User: The target is a PqqD family protein from a Myxococcales bacterium, possibly one domain of a longer protein, and the binder is a nanobody.
Target sequence: MSQINLPQRSQMASFERFDGEMIVVKSDEAVMRVLNPVGAFIFERLDGRMNLNDLVQAITETFAVSPEVATADLERFIEDLSRRGLLAADRV
Starting nanobody: QVQLVESGGGLVQAGGSLRLSCAASGSISSILRMGWYRQAPGKQREVVATSNSGGITYYADSVKGRFTISRDNDKNTVDLQMNNLKPEDTADYYCRALVILPGNRSGFYWGQGTQVTVSS

The two are predicted to dock like this:
Amino acid sequence: MSQINLPQRSQMASFERFDGEMIVVKSDEAVMRVLNPVGAFIFERLDGRMNLNDLVQAITETFAVSPEVATADLERFIEDLSRRGLLAADRV
Amino acid sequence: QVQLVESGGGLVQAGGSLRLSCAASGSISSILRMGWYRQAPGKQREVVATSNSGGITYYADSVKGRFTISRDNDKNTVDLQMNNLKPEDTADYYCRALVILPGNRSGFYWGQGTQVTVSS
């Protein structure tokens, strides 16, 4: 059985939850990002210790979505975070 | 270092078939979405087909029913079976993957591309 390890947040990103949403600020950017409740839930858990199956299960239990939908949305969100520089990158 | 290497491109007559293959190698913890993009002369690069880690596929409308993506997570390969090829399928085809590295870092990686030419 292979586990799919998930990436961790960039150490340059700061975040704070409020009213079910989250504000994320990267230290070298002027622009804030606002995550909806599902995004905030995911982002908080990208701590370097999470695998795909466990996070998908947590999403399905919290937001009442199917595992298939949760997997697709999680991967799409991870792609968006990577594109925005909010995940720890291969290149410093 | 992670490398993606494509193979299988070439010249084919309209109505013919080709199979492209892409192999990811290097220090890889896991790969999330993986797939094929293409760029025709004078056009923007566009997605052709993708497969996520759970086997959920996406196809561009222009290739649905003619192209089939398949993936082997044990070998870190993704293949594109292209049937009923048309001259408008002529392009450079690129493999792309979202790769998770040891230490839980991530990055997008592209192959160098393989040329497909479909003659009328």
How does the starting design sit on the target?

Advisor: Residues are numbered sequentially along each chain, not by an antibody scheme. All three CDR loops touch the target, on its N-terminal loop, the helices around Glu68 to Ser82, and the tail near Ala88 to Asp90. In CDR1, the binder's Ser29 and Ser30 hydrogen-bond to target Asn5, Leu32 rests on Glu75 and Ile78, and Arg33 forms a salt bridge with Glu79. In CDR2, Ser53 hydrogen-bonds to Glu75 and Ile56 touches Glu68. In CDR3, Leu98 and Phe108 lie against Glu79, Ile100 meets Pro7, Asn104 reaches Leu6 to Gln8, Arg105 covers Ala88 and Ala89, and Ser106 pairs backbone to backbone with Ala88 and Asp90. The structures are modelled, and whether a change helps or hurts binding is likewise computed, from how a structure prediction model rates the interface; nothing here is measured.

User: Take two CDR3 mutations together, Asn104Val and Phe108Glu. What happens?

Advisor: This variant is predicted to bind worse, so the starting design remains the reference. There, the side chain of Asn104 hydrogen-bonds to the backbone of target Leu6, and its backbone pairs with Gln8. Phe108 lies against Glu79 and Ser82. The variant has no dependable modelled placement, so its new contacts can't be read. A likely factor is charge, since Glu108 would put a second acid near the target's Glu79, but the two mutations aren't separated.

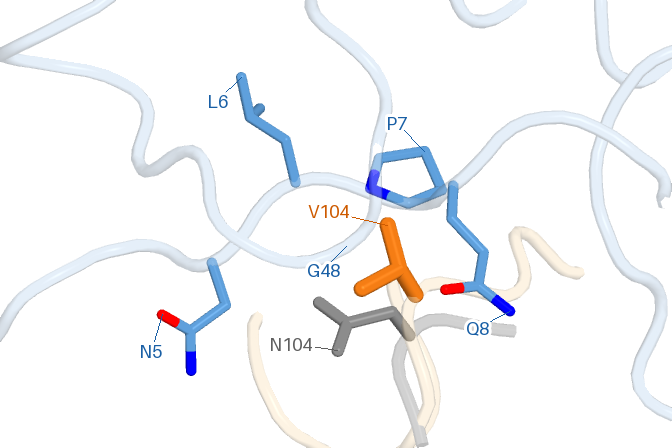
Asn104Val, with the variant laid onto the earlier design's pose, showing the old side chain in gray, the new one in orange and target residues Asn5, Leu6, Pro7, Gln8 and Gly48 in blue. Here and below, any dashes link polar atoms that lie close in one sampled model; the description keeps to bonds found in a majority of the models.

User: Next along CDR3, what do Arg105Leu and Ser106Val do as a pair?

Advisor: The predicted effect is strongly negative, and the reference stays put. Arg105 covers target Ala88 and Ala89, while Ser106 pairs through its backbone with Ala88 and Asp90. The model finds no trustworthy pose for the variant. Perhaps the bulkier Val disturbs a spot that suits small Ser, but the pair can't show which mutation is responsible.

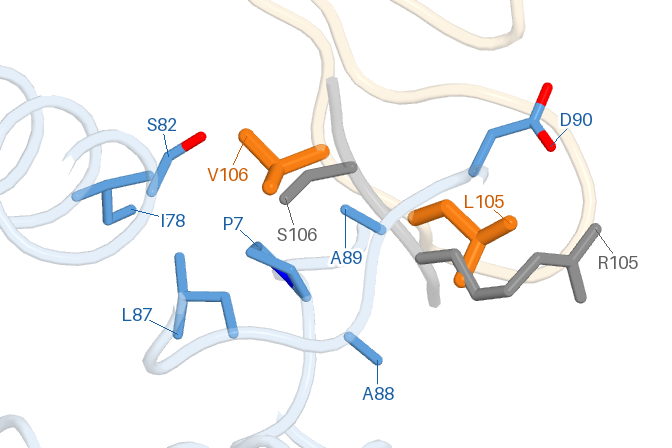
Arg105Leu and Ser106Val beside target residues Pro7, Ile78, Ser82, Leu87, Ala88, Ala89 and Asp90.

User: Now Ser53Thr in CDR2 with Gly103Ser in CDR3?

Advisor: This variant is predicted to bind better, and it becomes the reference. Ser53 already hydrogen-bonds to target Glu75 through both backbone and side chain. Thr53 keeps those bonds and also touches Ile4 and Glu75. Position 103 grazes Gln8 before and after. Thr's extra methyl group plausibly helps by adding contact while keeping the hydroxyl, though Gly103Ser may contribute too. There are costs: Leu32 no longer touches Glu75, and Arg33 loses its backbone hydrogen bond there.

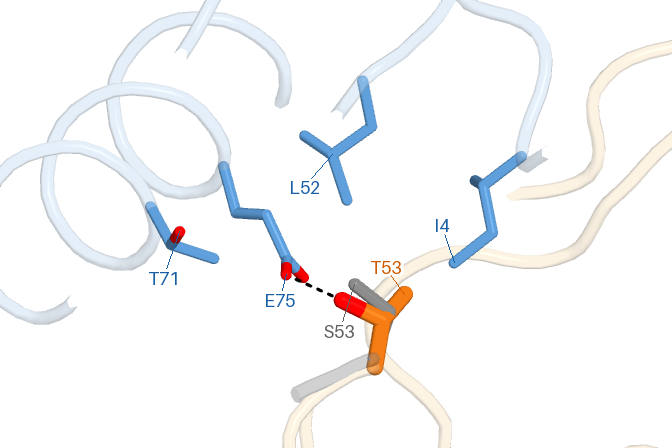
Ser53Thr beside target residues Ile4, Leu52, Thr71 and Glu75.

User: What about four mutations at once: Ser29Phe and Leu32Phe in CDR1, Thr53Ser in CDR2, and Ser106Val in CDR3?

Advisor: A large predicted loss, so the reference doesn't change. Four contacts are put at risk: Ser29's hydrogen bond to target Asn5, Leu32's contact with Ile78, Thr53's with Ile4 and Glu75, and Ser106's backbone pairing with Ala88 and Asp90. No reliable pose emerges to show what replaces them. Two bulky aromatic rings in CDR1 may be hard to fit, but with four mutations the blame can't be assigned.

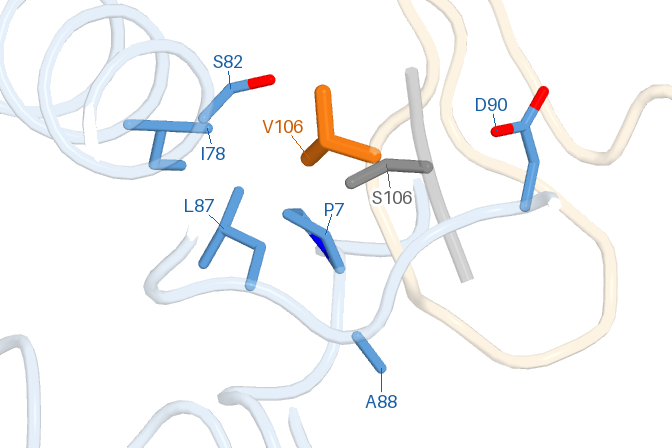
Ser106Val, with the variant laid onto the earlier design's pose, beside target residues Pro7, Ile78, Ser82, Leu87, Ala88 and Asp90.

User: And another four: Gly54Leu in CDR2, with Val99Ala, Ser106Val and Gly107Arg in CDR3?

Advisor: This one is expected to be a stronger binder, and all four mutations carry forward into the reference. Leu54 now rests on target Leu52 and Asn53, where Gly54 only grazed Glu75. Val106 gives up Ser106's backbone pairing with Ala88 and Asp90, but touches Ile78, Glu79 and Ser82 and forms a backbone hydrogen bond to Ser82. Arg107 also hydrogen-bonds to Ser82, while position 99 has no steady contact either way. The whole pose shifts: the Asn5 hydrogen bonds of Ser29 and Ser30 disappear, and Arg33 now forms its salt bridge with Glu75. Added nonpolar contact is a reasonable explanation, but the gain belongs to the set.

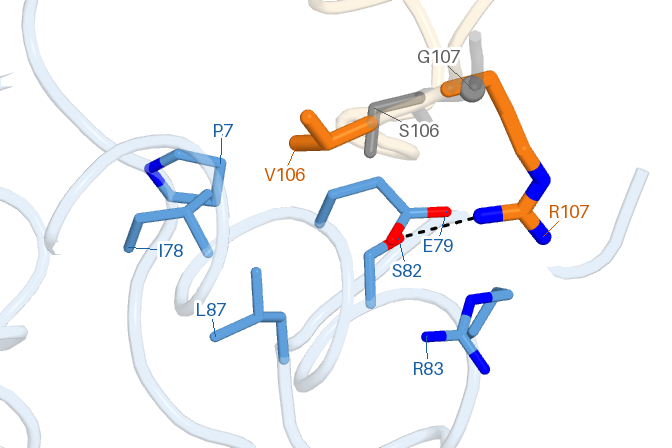
Ser106Val and Gly107Arg, with the old binder laid onto the new pose, beside target residues Pro7, Ile78, Glu79, Ser82, Arg83 and Leu87.

User: From that reference, what do Arg105Pro and Val106Leu do?

Advisor: Binding is predicted to weaken sharply, and the reference holds. Arg105's side chain hydrogen-bonds to the backbone of target Asp90 and touches Val92; Val106 has the contacts just described with Ile78, Glu79 and Ser82. The variant's pose is too uncertain to read. Pro is rigid and can't make Arg's hydrogen bond, which may hurt, though Leu106 could equally be at fault.

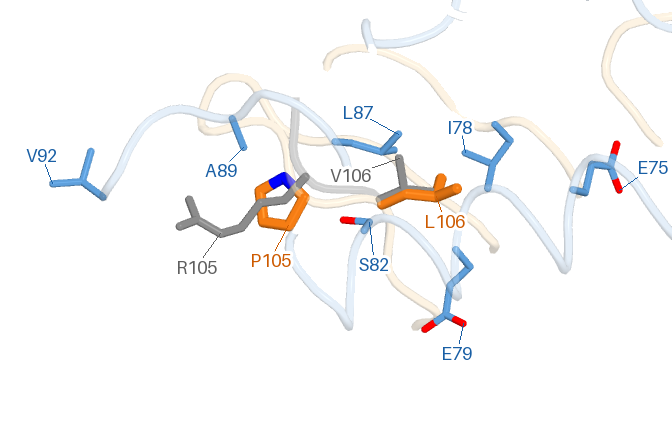
Arg105Pro and Val106Leu, with the variant laid onto the earlier design's pose, beside target residues Glu75, Ile78, Glu79, Ser82, Leu87, Ala89 and Val92.

User: Try Arg33Thr in CDR1 with Leu98Gln in CDR3.

Advisor: The variant is expected to be a much weaker binder, and it isn't adopted. In the reference, Arg33 forms a salt bridge with target Glu75, and Leu98 lies against Glu75 and Glu79. No placement of the variant is credible enough to give new contacts. Thr carries no positive charge to answer Glu75, which is a likely part of the loss, but Leu98Gln changes at the same time.

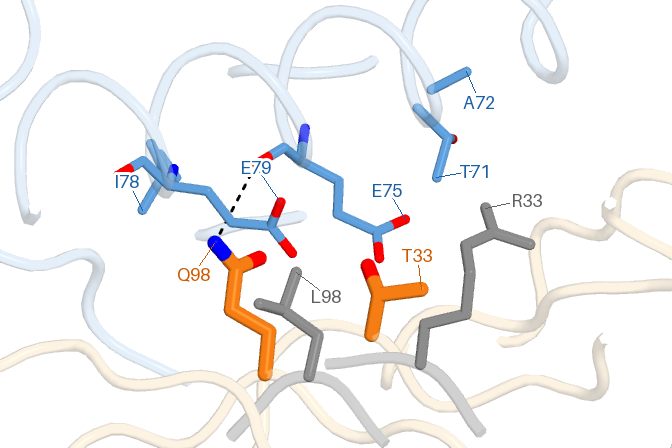
Arg33Thr and Leu98Gln beside target residues Thr71, Ala72, Glu75, Ile78 and Glu79.

User: How about Ile56Leu and Thr57Lys in CDR2, combined with Asn104Arg and Val106Leu in CDR3?

Advisor: The predicted effect is negative by a wide margin, leaving the reference as it is. Ile56 touches target Pro67 and Glu68, Asn104 touches Pro7, and Val106 sits by Ile78, Glu79 and Ser82; Thr57 has no steady contact to lose. The model can't place the variant with any certainty. Larger side chains at 104 and 106 may crowd the interface, but four simultaneous mutations leave that open.

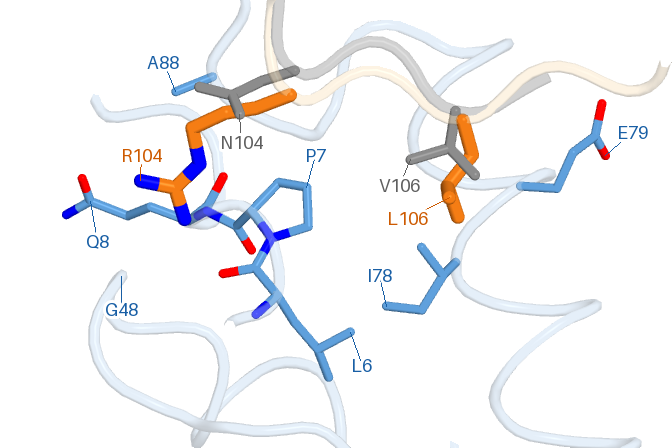
Asn104Arg and Val106Leu, with the variant laid onto the earlier design's pose, beside target residues Leu6, Pro7, Gln8, Gly48, Ile78, Glu79 and Ala88.

User: Now Thr53Ser in CDR2 and Arg105Leu in CDR3?

Advisor: A predicted gain, so both mutations join the reference. Ser53 makes only slight contact with target Ile4 and Leu52, where Thr53 had touched Ile4 more fully. Leu105 trades Arg105's hydrogen bond to the Asp90 backbone, and its contact with Val92, for contact with Ala89. A nonpolar side chain plausibly suits that alanine, but the pair doesn't show which mutation helps.

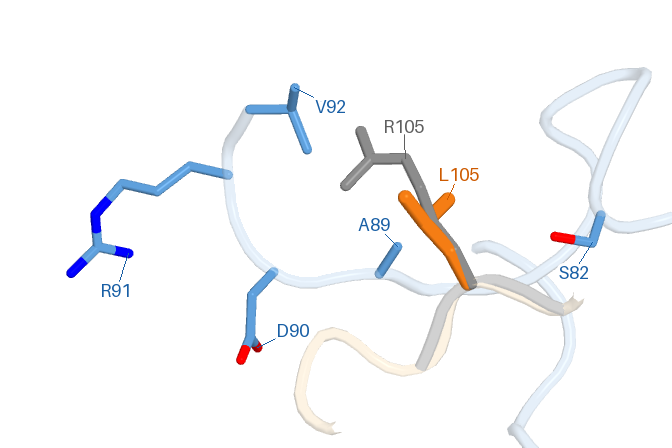
Arg105Leu beside target residues Ser82, Ala89, Asp90, Arg91 and Val92.

User: What if Arg33Asn in CDR1 is paired with Ile100Phe in CDR3?

Advisor: This pair is predicted to bind far worse, and the reference is kept. Arg33 again stands to lose its salt bridge with target Glu75, while Ile100 contacts Pro7. The modelled pose is too unsure to interpret. Asn is neutral, so the missing charge is a plausible cause, but Phe's greater bulk at position 100 may matter as well.

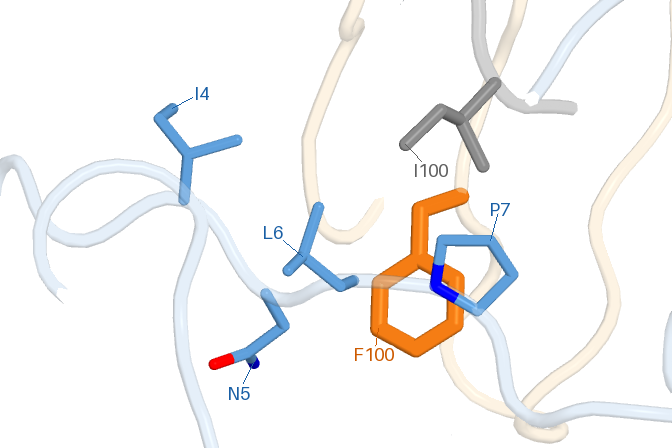
Ile100Phe beside target residues Ile4, Asn5, Leu6 and Pro7.

User: Test one mutation alone: Leu98Asn in CDR3.

Advisor: On its own it brings a large predicted loss, so Leu98 stays in the reference. Leu98 lies against target Glu75 and Glu79, and no dependable contacts can be read for Asn98. Asn is smaller and polar, so lost nonpolar contact is the likely reason. With nothing else changed, the effect belongs to this position.

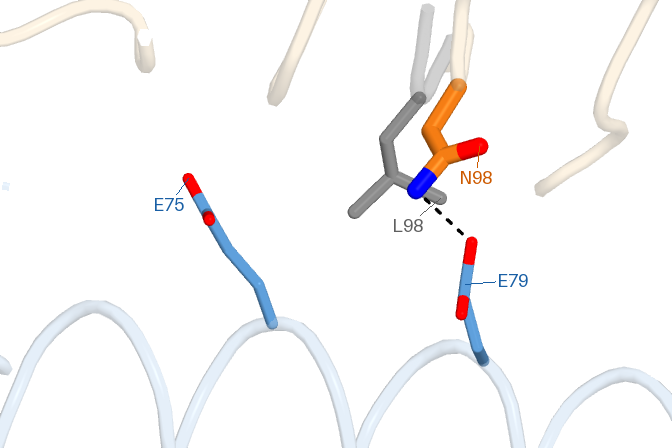
Leu98Asn beside target residues Glu75 and Glu79.

User: And Ser103Met with Asn104Lys, also in CDR3?

Advisor: Binding is predicted to be much weaker, and the reference is unchanged. Ser103 now pairs backbone to backbone with target Asp90, and Asn104 touches Pro7. The variant settles into no trustworthy pose. Both replacements are longer, so crowding is possible, but their separate effects are unknown.

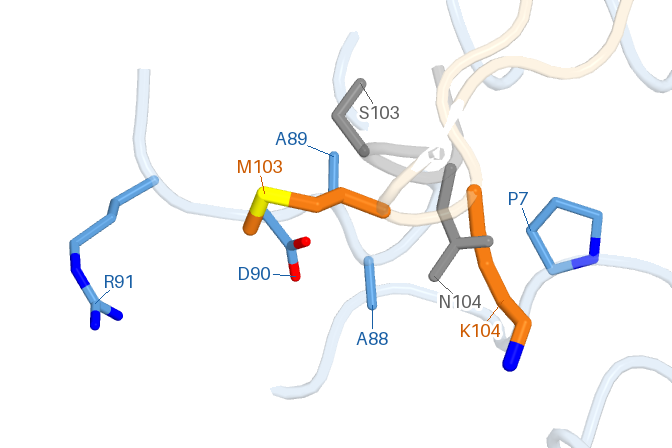
Ser103Met and Asn104Lys, with the variant laid onto the earlier design's pose, beside target residues Pro7, Ala88, Ala89, Asp90 and Arg91.

User: Consider Leu54Phe in CDR2 with Leu98Met, Ser103Tyr and Asn104His in CDR3.

Advisor: The model expects a far weaker binder, so none of the four is taken up. They replace Leu54 on target Leu52 and Asn53, Leu98 on Glu75 and Glu79, Ser103 at Asp90, and Asn104 at Pro7. What contacts the new residues would make remains unclear. Three of them bring in bulkier rings, which may fit poorly, but the result can't be pinned on any one.

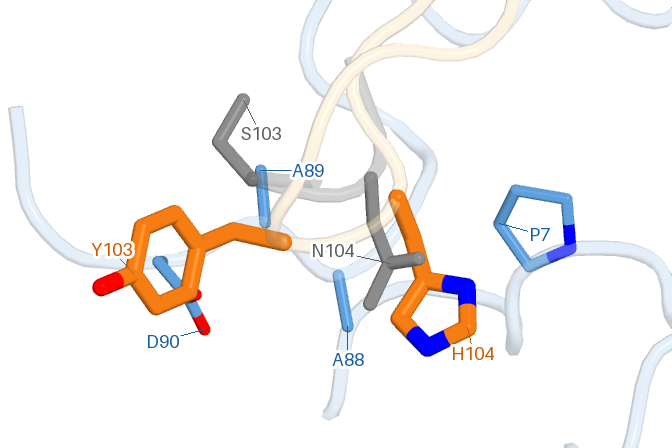
Ser103Tyr and Asn104His, with the variant laid onto the earlier design's pose, beside target residues Pro7, Ala88, Ala89 and Asp90.

User: What does Phe108Tyr in CDR3 do by itself?

Advisor: It is predicted to strengthen binding, and Tyr108 enters the reference. Phe108 and Tyr108 both lie against target Glu79, so the contacts don't explain the gain. One inference is that Tyr keeps the aromatic ring while its added hydroxyl better suits a charged neighbor.

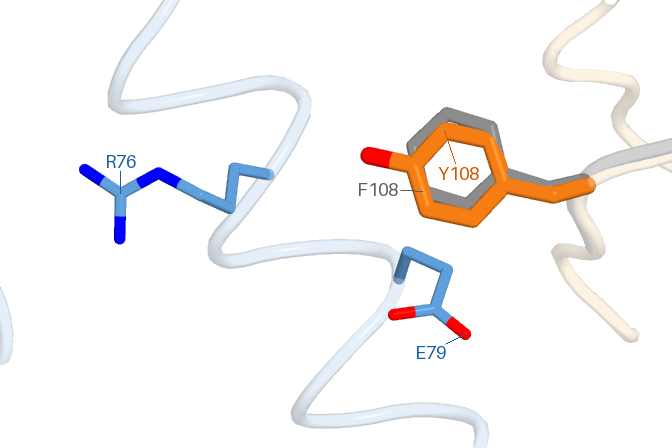
Phe108Tyr beside target residues Arg76 and Glu79.

User: Then Arg33Ser in CDR1, Ser53Thr in CDR2, and Leu105Met and Tyr108His in CDR3?

Advisor: The predicted loss is large, and the reference stands. This time the contacts can be read. Ser33 replaces Arg33's salt bridge with a hydrogen bond to target Glu75, and Asn52 loses its own bond to Glu75. Thr53 touches Ile4, Met105 has only slight contact with Ser82 and Ala89, and His108 gains hydrogen bonds to Glu79. Those new bonds evidently don't rescue the variant; losing Arg33's charge is a plausible reason, though not an isolated one.

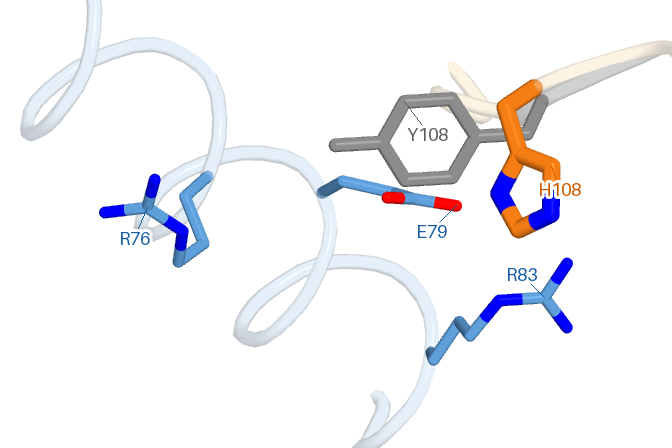
Tyr108His beside target residues Arg76, Glu79 and Arg83.

User: And Leu98Tyr alone?

Advisor: Predicted binding falls steeply, so Leu98 remains. It still touches target Glu75 and Glu79 in the reference, and Tyr98 has no reliable pose to compare. Tyr is larger and aromatic where Asn was smaller and polar, so the site seems to need Leu's size and nonpolar character together.

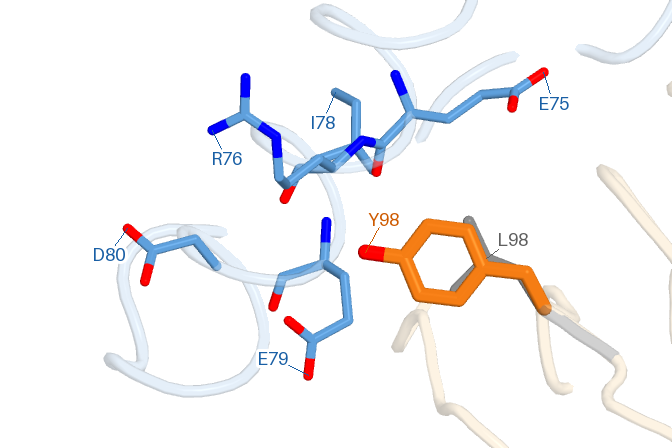
Leu98Tyr, with the variant laid onto the earlier design's pose, beside target residues Glu75, Arg76, Ile78, Glu79 and Asp80.

User: Which design is the best overall, and what does it carry?

Advisor: It is the reference that gained Tyr108, and it is predicted to bind far better than the starting design. Relative to that start it carries Gly54Leu, Val99Ala, Gly103Ser, Arg105Leu, Ser106Val, Gly107Arg and Phe108Tyr; position 53 is back to Ser.
Best design: QVQLVESGGGLVQAGGSLRLSCAASGSISSILRMGWYRQAPGKQREVVATSNSLGITYYADSVKGRFTISRDNDKNTVDLQMNNLKPEDTADYYCRALAILPSNLVRYYWGQGTQVTVSS

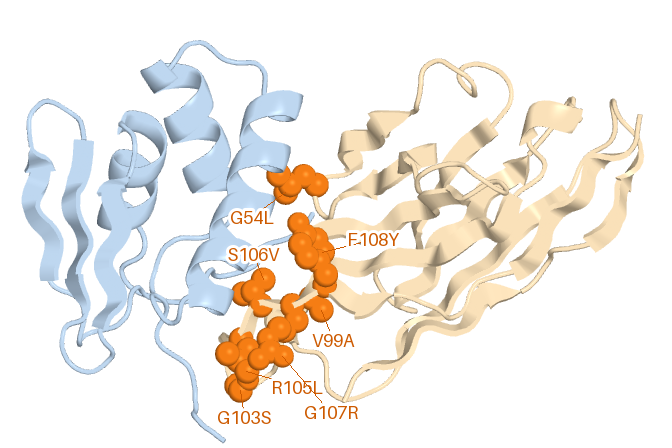
The whole final complex, with the target in pale blue, the binder in pale orange and the side chains that differ from the start as orange spheres.

User: So what does this target want from a binder?

Advisor: The predictions favor a nonpolar CDR3 with one well-placed positive charge in CDR1. Leu98, against target Glu75 and Glu79, is the clearest requirement: Asn and Tyr each fail alone, and Gln and Met fail in combinations. Keep Arg33 to pair with Glu75, since Thr, Asn and Ser all appear in losing variants, though never alone. At 108, favor an aromatic side chain, with Tyr ahead of Phe, and avoid an acid beside Glu79; the evidence against Glu and His comes from combinations.

Other lessons depend more on context. Val106 suits the shifted pose, contacting Ile78, Glu79 and Ser82, yet Ser106Val appears in two losing variants before that shift, and Leu106 only in losing ones. Leu105 fits beside Ala89 in the final design but also loses in an early pair. Leu54 covers Leu52 and Asn53, and Ile56 and Ile100 supply nonpolar contact at Pro67 and Pro7. Small Ser103 and Asn104 are the safer choices near Asp90 and Pro7, as every replacement tried from them sits in a losing combination. Position 53 remains unsettled, because Ser and Thr each appear in both winning and losing variants.